Scientist: The target is a MORN repeat variant from Streptomonospora: MGMRVTDADVEQDDDGTVLYRGAPYTGEVVEVAPGGTVVALVTYHRGREHGPWCEWYPDGTPRVEGRVEFGRGAVGTWRTWHANGRLAEEHEFDDLGRRRAERRWDSEGTPTAERVYPDPA

The starting binder is a nanobody, numbered sequentially along its chain: EVQLVESGGGLVQPGRSLTLSCAASGSEYFPVLVGWYRQAPGKQRELVAAIKFRLINYADSVKGRFTISRDNAKNSIYLQMNSLRPEDTALYYCARLRYDLPPLAYWGQGTQVTVSS

In silico complex, binder last:
């Protein structure tokens, strides 16, 4: 069970470390739109982005889903959706944060782009 | 996908100021995790300034000179650029914050800032 606070509860020091009540924060930070919908969630470990990264449209439809590891950036599969709920983008990263693939669809569900990246080694 | 449209670029002399604007096109909800990126010819895109929730970050190269702000009443984000230098010459983009920087072909047109004597 992770701690969750709103963006109003956190501060940031000069180095970009996110603080809760003066200490580096571990847990989730959310923004709630007027009307009560959670529209963004970013997870922190010791004040640095680490863990789930999620965004939603104001109607609650998913917009972005992915994971960050501190020092590596995006890892695993990142997805975005059009406002109509259809998949828009899919990006694959390895466990070192290196891009491996990307795919895109228009709002009608038609594929519009695909790229596979060569192995970095 | 939300289209964010940049404006306000131009040609200015070193030491002068410029304000960039960013608005969502159409009826799309304006993102709460947004930033300004820039790309000079032959260089990689770099994040210049970001708003995450109400938290603001700047690249070291622009700290103290650039200010990002959000005006919720106008559904807009601004980048105030003061004390401009030739090194700030670039195409500037407003975009949702992304660790997964997609190719430029999937970004908007951007707004050109040129700092030259």
């Amino acid at each position: 069970m992770g701690m969750r606070v709103t963006d109003a509860d956190v501060e940031q020091d000069d180095d970009g470390t996110v603080l809760y009540r003066g200490a580096p924060y571990t847990g989730e930070v959310v923004e709630v739109a007027p009307g009560g919908t959670v529209v963004a969630l970013v997870t922190y470990h010791r004040g640095r982005e680490h863990g789930p990264w999620c965004e939603w449209y104001p109607d609650g439809t998913p917009r972005v889903e992915g994971r960050v590891e501190f020092g590596r950036g995006a890892v695993g599969t990142w997805r975005t959706w059009h406002a109509n709920g259809r998949l828009a983008e899919e990006h694959e990263f390895d466990d070192l944060g290196r891009r491996r693939a990307e795919r895109r669809w228009d709002s009608e569900g038609t594929p519009t782009a695909e790229r596979v990246y060569p192995d970095p080694a | 996908e939300v289209q964010l449209v940049e404006s306000g670029g131009g040609l200015v002399q070193p030491g002068r100021s410029l304000t960039l604007s960013c608005a969502a096109s159409g009826s799309e909800y304006f993102p709460v995790l947004v930033g300004w990126y820039r790309q000079a010819p032959g260089k990689q895109r770099e994040l210049v300034a970001a708003i995450k929730f109400r938290l603001i970050n700047y690249a070291d190269s622009v700290k103290g000179r650039f200010t990002i702000s959000r005006d919720n009443a106008k559904n807009s984000i601004y980048l105030q650029m003061n004390s401009l230098r030739p090194e700030d010459t670039a195409l500037y983009y407003c975009a949702r914050l992304r660790y997964d920087l997609p190719p430029l072909a999937y970004w908007g047109q951007g707004t050109q800032v040129t700092v030259s004597s």

Where does it sit?

Colleague: Mostly across the target's strands. CDR1 lies near target V39 and A40, CDR2 covers V10, V18, V29 and V42, and CDR3 reaches the aromatics W53, W78 and F93, with charged residues nearby. All structures and binding effects here are computed rather than measured, and may be mistaken.

Scientist: Binder D100 sits near target E89, touches F93, and hydrogen-bonds to H91 and, through backbone, R99. Is D100L a predicted gain or loss?

Colleague: Seemingly a loss. Leucine only grazes target A74, and binder R98 also loses its bond to target H91. Those polar links probably outweigh any repulsion from E89.

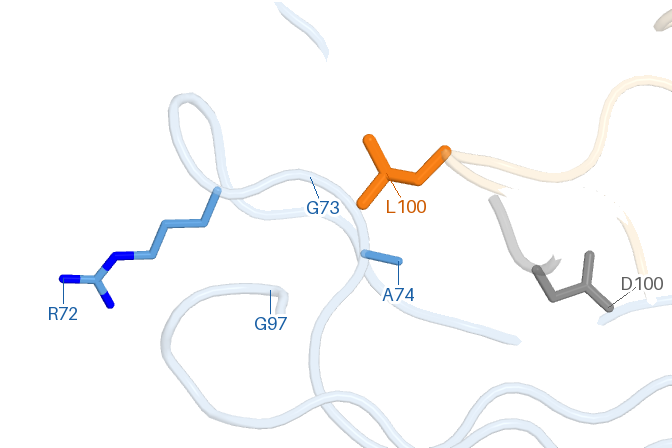
D100L near target R72, G73, A74 and G97, with the old binder overlaid on the new pose, the old side chain gray, the new orange and target residues blue. Dashes in these pictures mark polar contacts in a single prediction; a bond that most other predictions lack is treated as absent in the text.

Scientist: Binder R98 forms a salt bridge with target E89 and a hydrogen bond with H91, while binder P103 touches target E102. Is R98I/P103R expected to hurt binding?

Colleague: No, it's essentially neutral, and isn't kept. Isoleucine meets target V64 and W78. The new arginine bonds to target Y117 but approaches positive R99 and R115, so gains and costs may cancel.

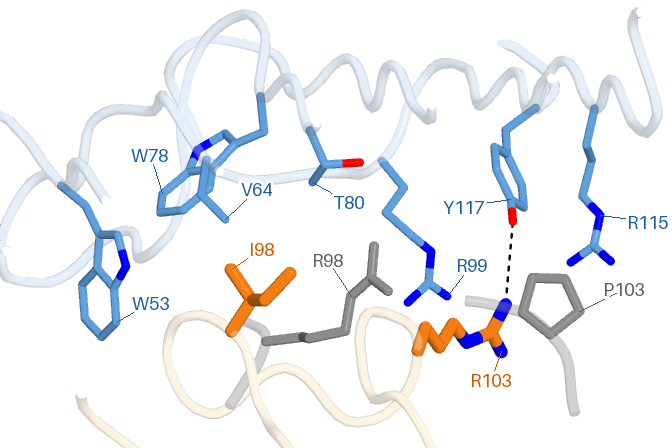
R98I/P103R with target V64, W78, R99, R115 and Y117.

Scientist: Binder L97 rests on target W53. Would L97I bind more weakly than the running best, or more strongly?

Colleague: They're predicted to be roughly equal, so leucine stays. Isoleucine makes no lasting contact, suggesting that this touch on W53 matters little.

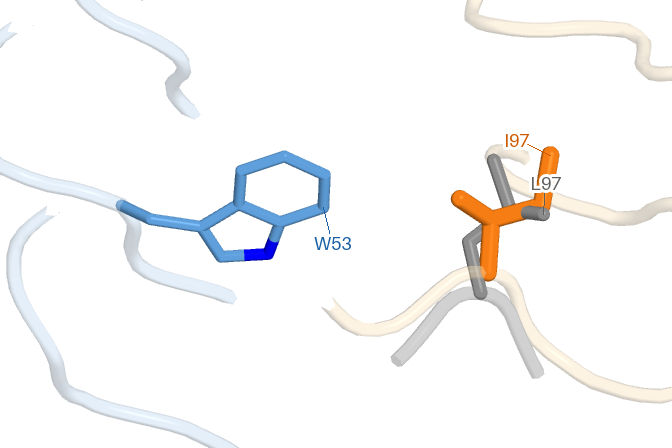
L97I beside target W53.

Scientist: Binder Y29 touches target V39, and binder L55 covers target V10, E11, Q12 and V18. Is the binder improved by Y29N/L55D?

Colleague: It appears not; predicted binding worsens greatly. No reliable pose emerges, so contacts can't explain it. A charge on that partly greasy patch could be costly, but neither replacement is isolated.

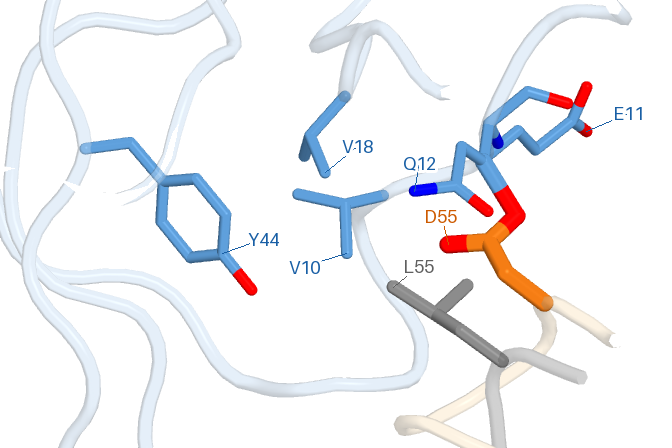
L55D among target V10, E11, Q12 and V18.

Scientist: Binder L101 makes a backbone hydrogen bond with target R99. Is L101R a gain or a loss, in your view?

Colleague: A predicted loss. Its placement is too uncertain to show why, and the starting design remains the running best.

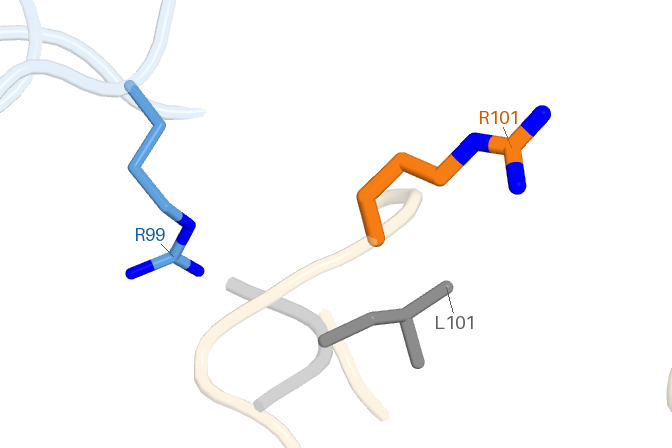
L101R near target R99.

Scientist: Binder L55 lies on the target's V10 and V18 patch, and binder P103 on target E102. Before I order L55F/P103D, does it hurt binding?

Colleague: No, it's predicted to help, and becomes the running best. Phenylalanine covers the same patch, perhaps more fully, and aspartate meets target R99. The pose shifts, pairing binder E28 with target R63 and adding CDR1 backbone bonds to R63 and E31. Neither replacement can take sole credit.

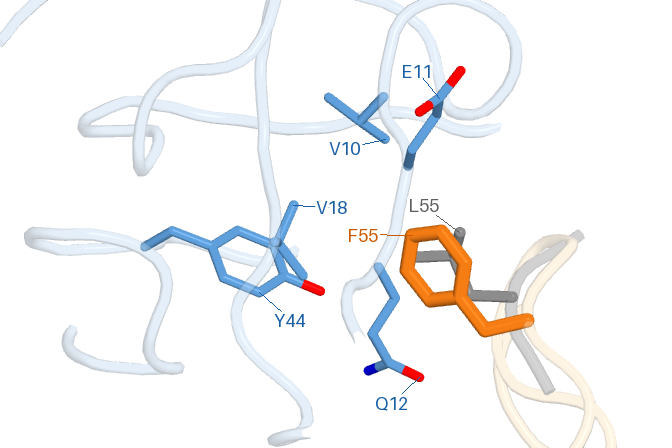
L55F among target V10, E11, Q12 and V18.

Scientist: Binder F53 contacts target D7, V29, E31 and V42, and binder D103 touches target R99. Would F53M/D103W bind more weakly or more strongly?

Colleague: Far more weakly, the prediction says. Methionine keeps those neighbors and adds target V30, while tryptophan adds H91 and F93, so the contacts don't explain the drop. Ring shape at 53 or charge at 103 may matter.

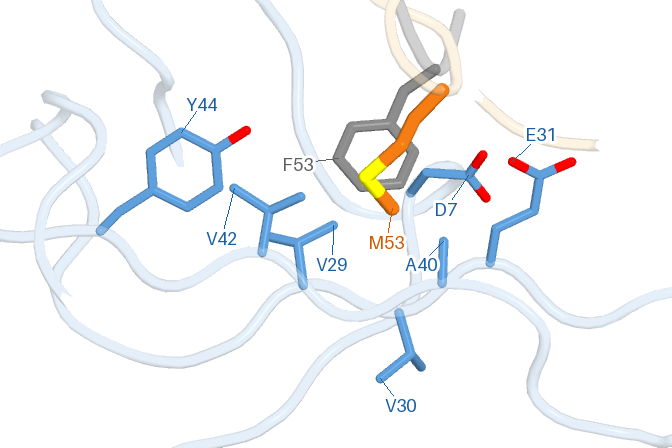
F53M with target D7, V29, V30, E31 and V42.

Scientist: Binder V32 has a backbone bond to target E31 and touches A40, W53 and E55. Binder R98 touches target V64 and T80 and pairs with E89. Is V32D/R98P an improvement?

Colleague: It appears not; computed binding falls sharply. Aspartate faces negative target E31, proline only brushes W53 and W78, and the pose shifts, with salt bridges to E31, E55 and E89 gone. Repulsion and a constrained loop could both contribute.

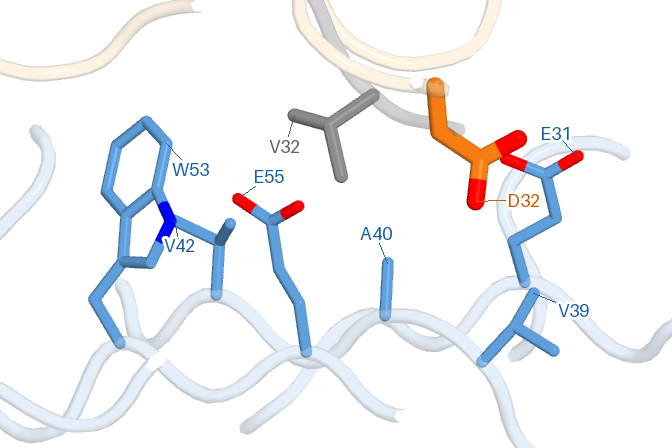
V32D near target E31, A40, W53 and E55.

Scientist: Binder R96 forms a salt bridge with target E55 but sits close to R63. Would you call R96Y a gain or a loss?

Colleague: A predicted gain, and it's carried forward. Tyrosine hydrogen-bonds to target E55, while binder F30 and P31 gain packing. A neutral donor probably satisfies the acid without repelling target R63.

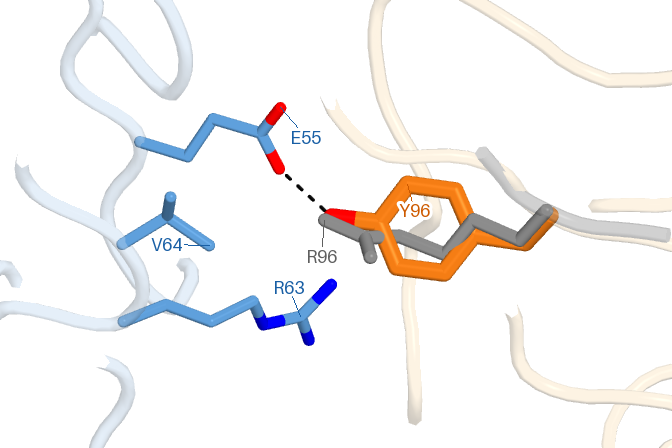
R96Y with target E55, R63 and V64.

Scientist: Binder F55 covers the target's V10 and V18 patch, and binder Y99 touches target E49, W53, V68, G73, A74 and W78. Does F55L/Y99F hurt?

Colleague: Yes, modelled binding suffers. The pose shifts, leucine loses target V18, and the ring at 99 moves toward target V64, T80 and H91. The hydroxyl may help position that ring, though the smaller residue at 55 could also be responsible.

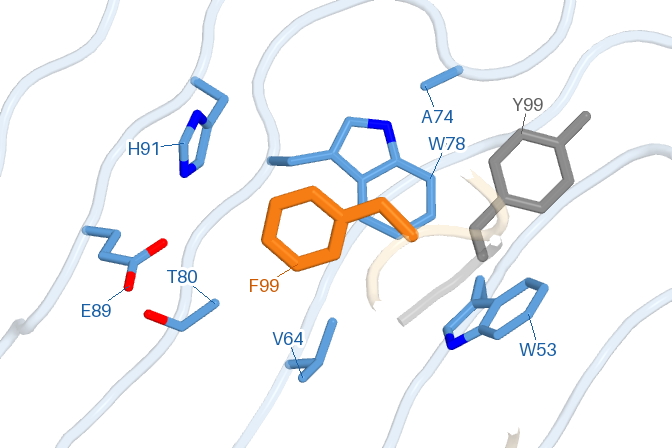
Y99F among target V64, W78, T80 and H91.

Scientist: Binder R98 still touches target V64 and pairs with E89. Would R98G be weaker than the running best, or stronger?

Colleague: Weaker, by prediction. Glycine makes a backbone bond with target W53 but gives up both side-chain contacts, and binder E28 loses target R63. The missing side chain probably leaves a gap and loosens the loop.

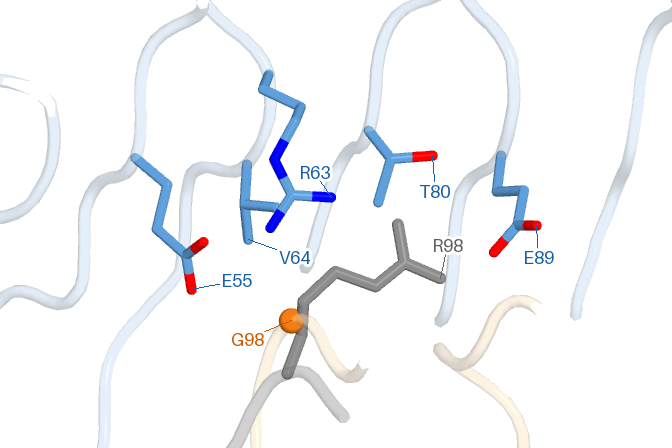
R98G near target R63, V64, T80 and E89.

Scientist: Binder R54 pairs with target D7 and touches A8, while binder F55 covers the V10 and V18 patch. Is the binder improved by R54E/F55M?

Colleague: It appears not; expected binding is much worse. Methionine keeps the same neighbors, but glutamate puts a like charge beside target D7. That reversal is a plausible cause, though losing the ring may contribute.

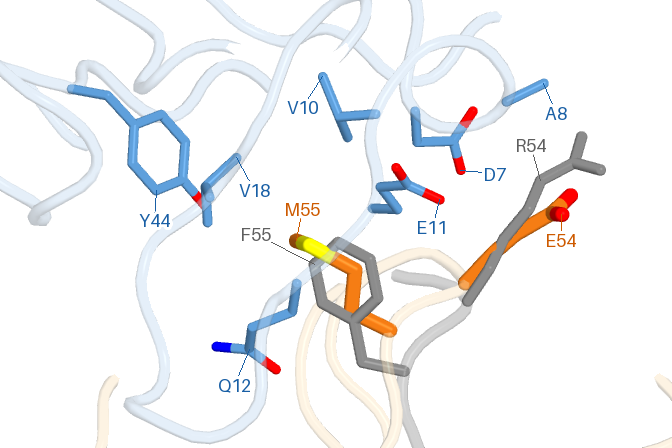
R54E/F55M with target D7, A8, V10 and V18.

Scientist: Binder L33 has no stable target contact now, and binder R98 has target V64 and E89. Is L33Y/R98I a gain or a loss?

Colleague: A computed gain, and both replacements join the running best. Tyrosine has no stable contact either. Isoleucine lies against target V64 and W78, and binder L101 gains target A74 and W78. Hydrophobic packing may repay the lost salt bridge, but R98I/P103R is neutral in the starting design, so isoleucine alone can't be credited.

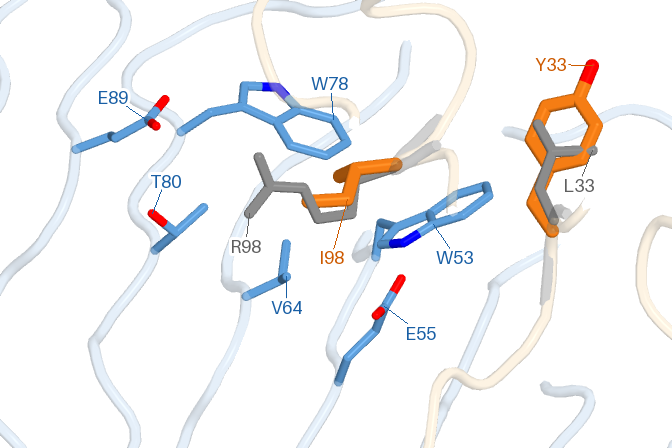
L33Y/R98I with target W53, V64, W78 and E89.

Scientist: Binder F53 touches target D7, V29, E31, V42 and Y44, and binder L101 touches target A74, W78 and F93. Does F53V/L101K harm binding?

Colleague: Yes, predicted binding suffers badly. Both new side chains merely skim the surface. Valine is probably too short for its site, and lysine poorly suited to a hydrophobic one.

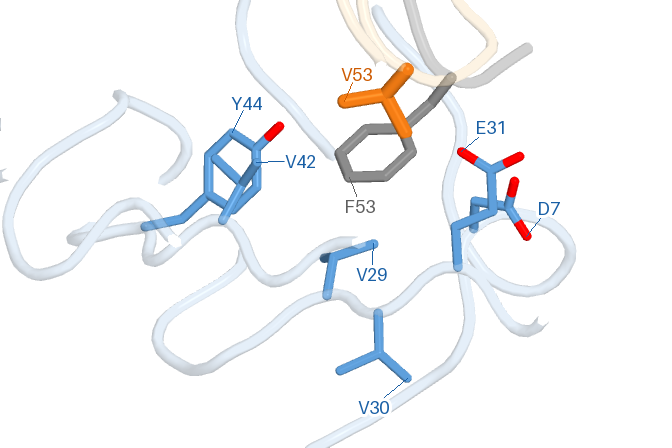
F53V among target D7, V29, V42 and Y44.

Scientist: Binder F53 has those same neighbors, and binder Y99 sits among target E49, W53, G73 and W78. Would F53N/Y99L be weaker or stronger?

Colleague: Much weaker, as modelled. Asparagine hydrogen-bonds to target Y44 but loses the ring's packing, while leucine loses target E49 and G73. The new bond probably can't replace broad aromatic contact.

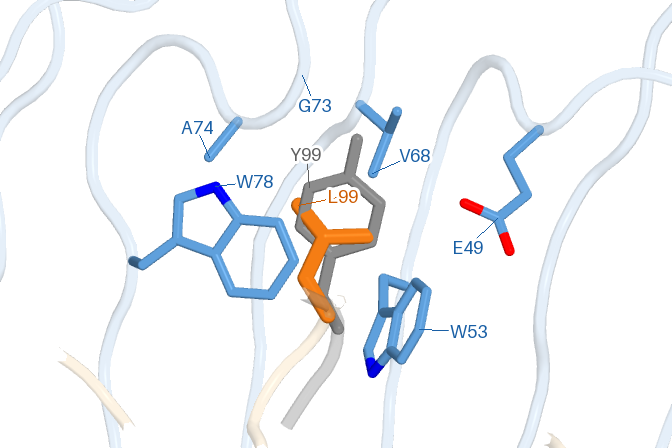
Y99L with target E49, W53, V68, G73 and W78.

Scientist: Binder E28 pairs with target R63, and binder F53 lies among target D7, V29, V42 and Y44. Does E28W/F53M improve things?

Colleague: It appears not; predicted binding worsens. Tryptophan gives up the salt bridge and only grazes target Y57 and P58. Methionine trades target D7 and Y44 for V30 and A40. Either change could account for it.

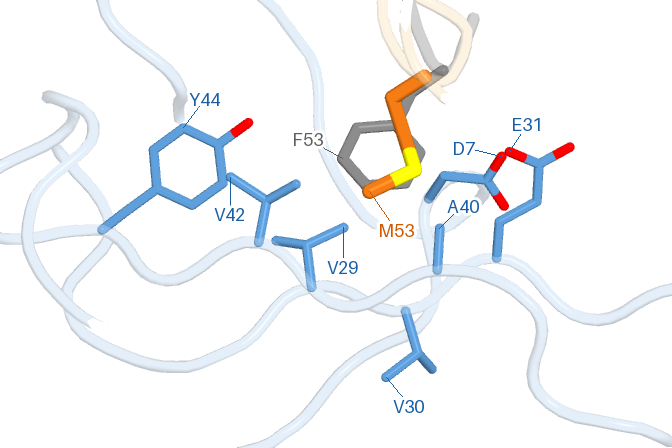
F53M among target V29, V30, E31, A40 and V42.

Scientist: Binder I98 rests against target V64 and W78. Is I98P a gain or a loss?

Colleague: A loss, by prediction. Proline keeps only V64, and binder framework residue R70 loses its salt bridge to target E31. Shorter reach and a constrained backbone are likely reasons.

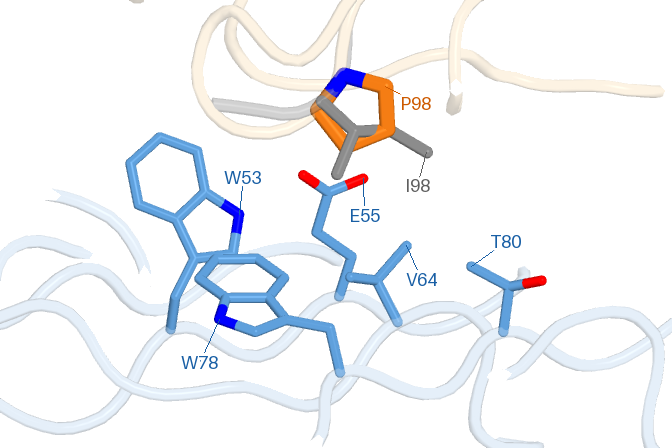
I98P near target W53, V64 and W78.

Scientist: Binder F55 covers target V10, E11, Q12 and V18. Binder D103 sits near target E102, pairs with R99 and has a backbone bond to R104. Before I order F55L/D103P, does it hurt?

Colleague: Yes, computed binding suffers greatly. Leucine loses target V18, and proline touches R99 but has neither polar link. Restoring these starting residues suggests that the pair still matters, without separating their shares.

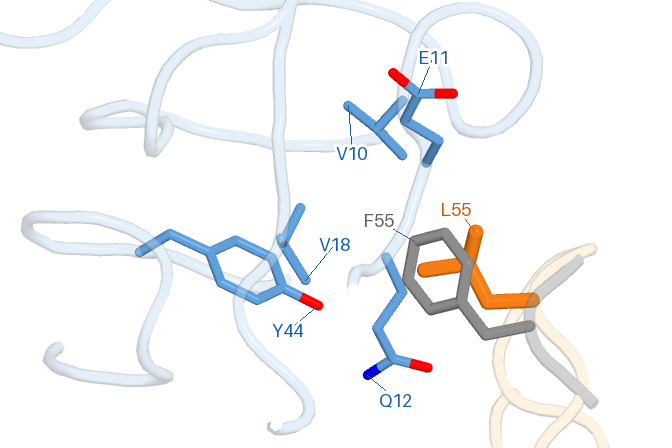
F55L among target V10, E11, Q12 and V18.

Scientist: Which design is best overall?

Colleague: L33Y/L55F/R96Y/R98I/P103D, predicted to bind far better than the start, with a confidently modelled interface: EVQLVESGGGLVQPGRSLTLSCAASGSEYFPVYVGWYRQAPGKQRELVAAIKFRFINYADSVKGRFTISRDNAKNSIYLQMNSLRPEDTALYYCAYLIYDLPDLAYWGQGTQVTVSS

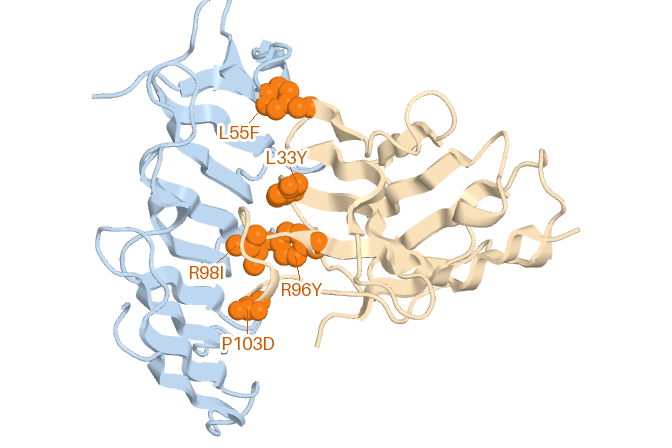
The final complex, with the target pale blue, the binder pale orange and side chains that differ from the start as orange spheres.

Scientist: So what does this target want from a binder?

Colleague: The predictions favor aromatic rings at binder 53, against target V29, V42 and Y44, and at binder 55, over target V10 and V18. Around target W78 they favor tyrosine at binder 99, flanked by hydrophobic side chains at 98 and 101. At binder 96, neutral tyrosine suits the neighboring opposite charges of target E55 and R63.

They also favor matched charges: acids at binder 28 and 103 for target R63 and R99, and arginine at binder 54 for target D7. They argue against acids at binder 32, 54 and 55, positive charge at 101, glycine or proline at 98, leucine at 100, and giving up the rings at 53, 55 and 99. Many of these preferences rest on paired replacements, so the individual contributions remain inferences.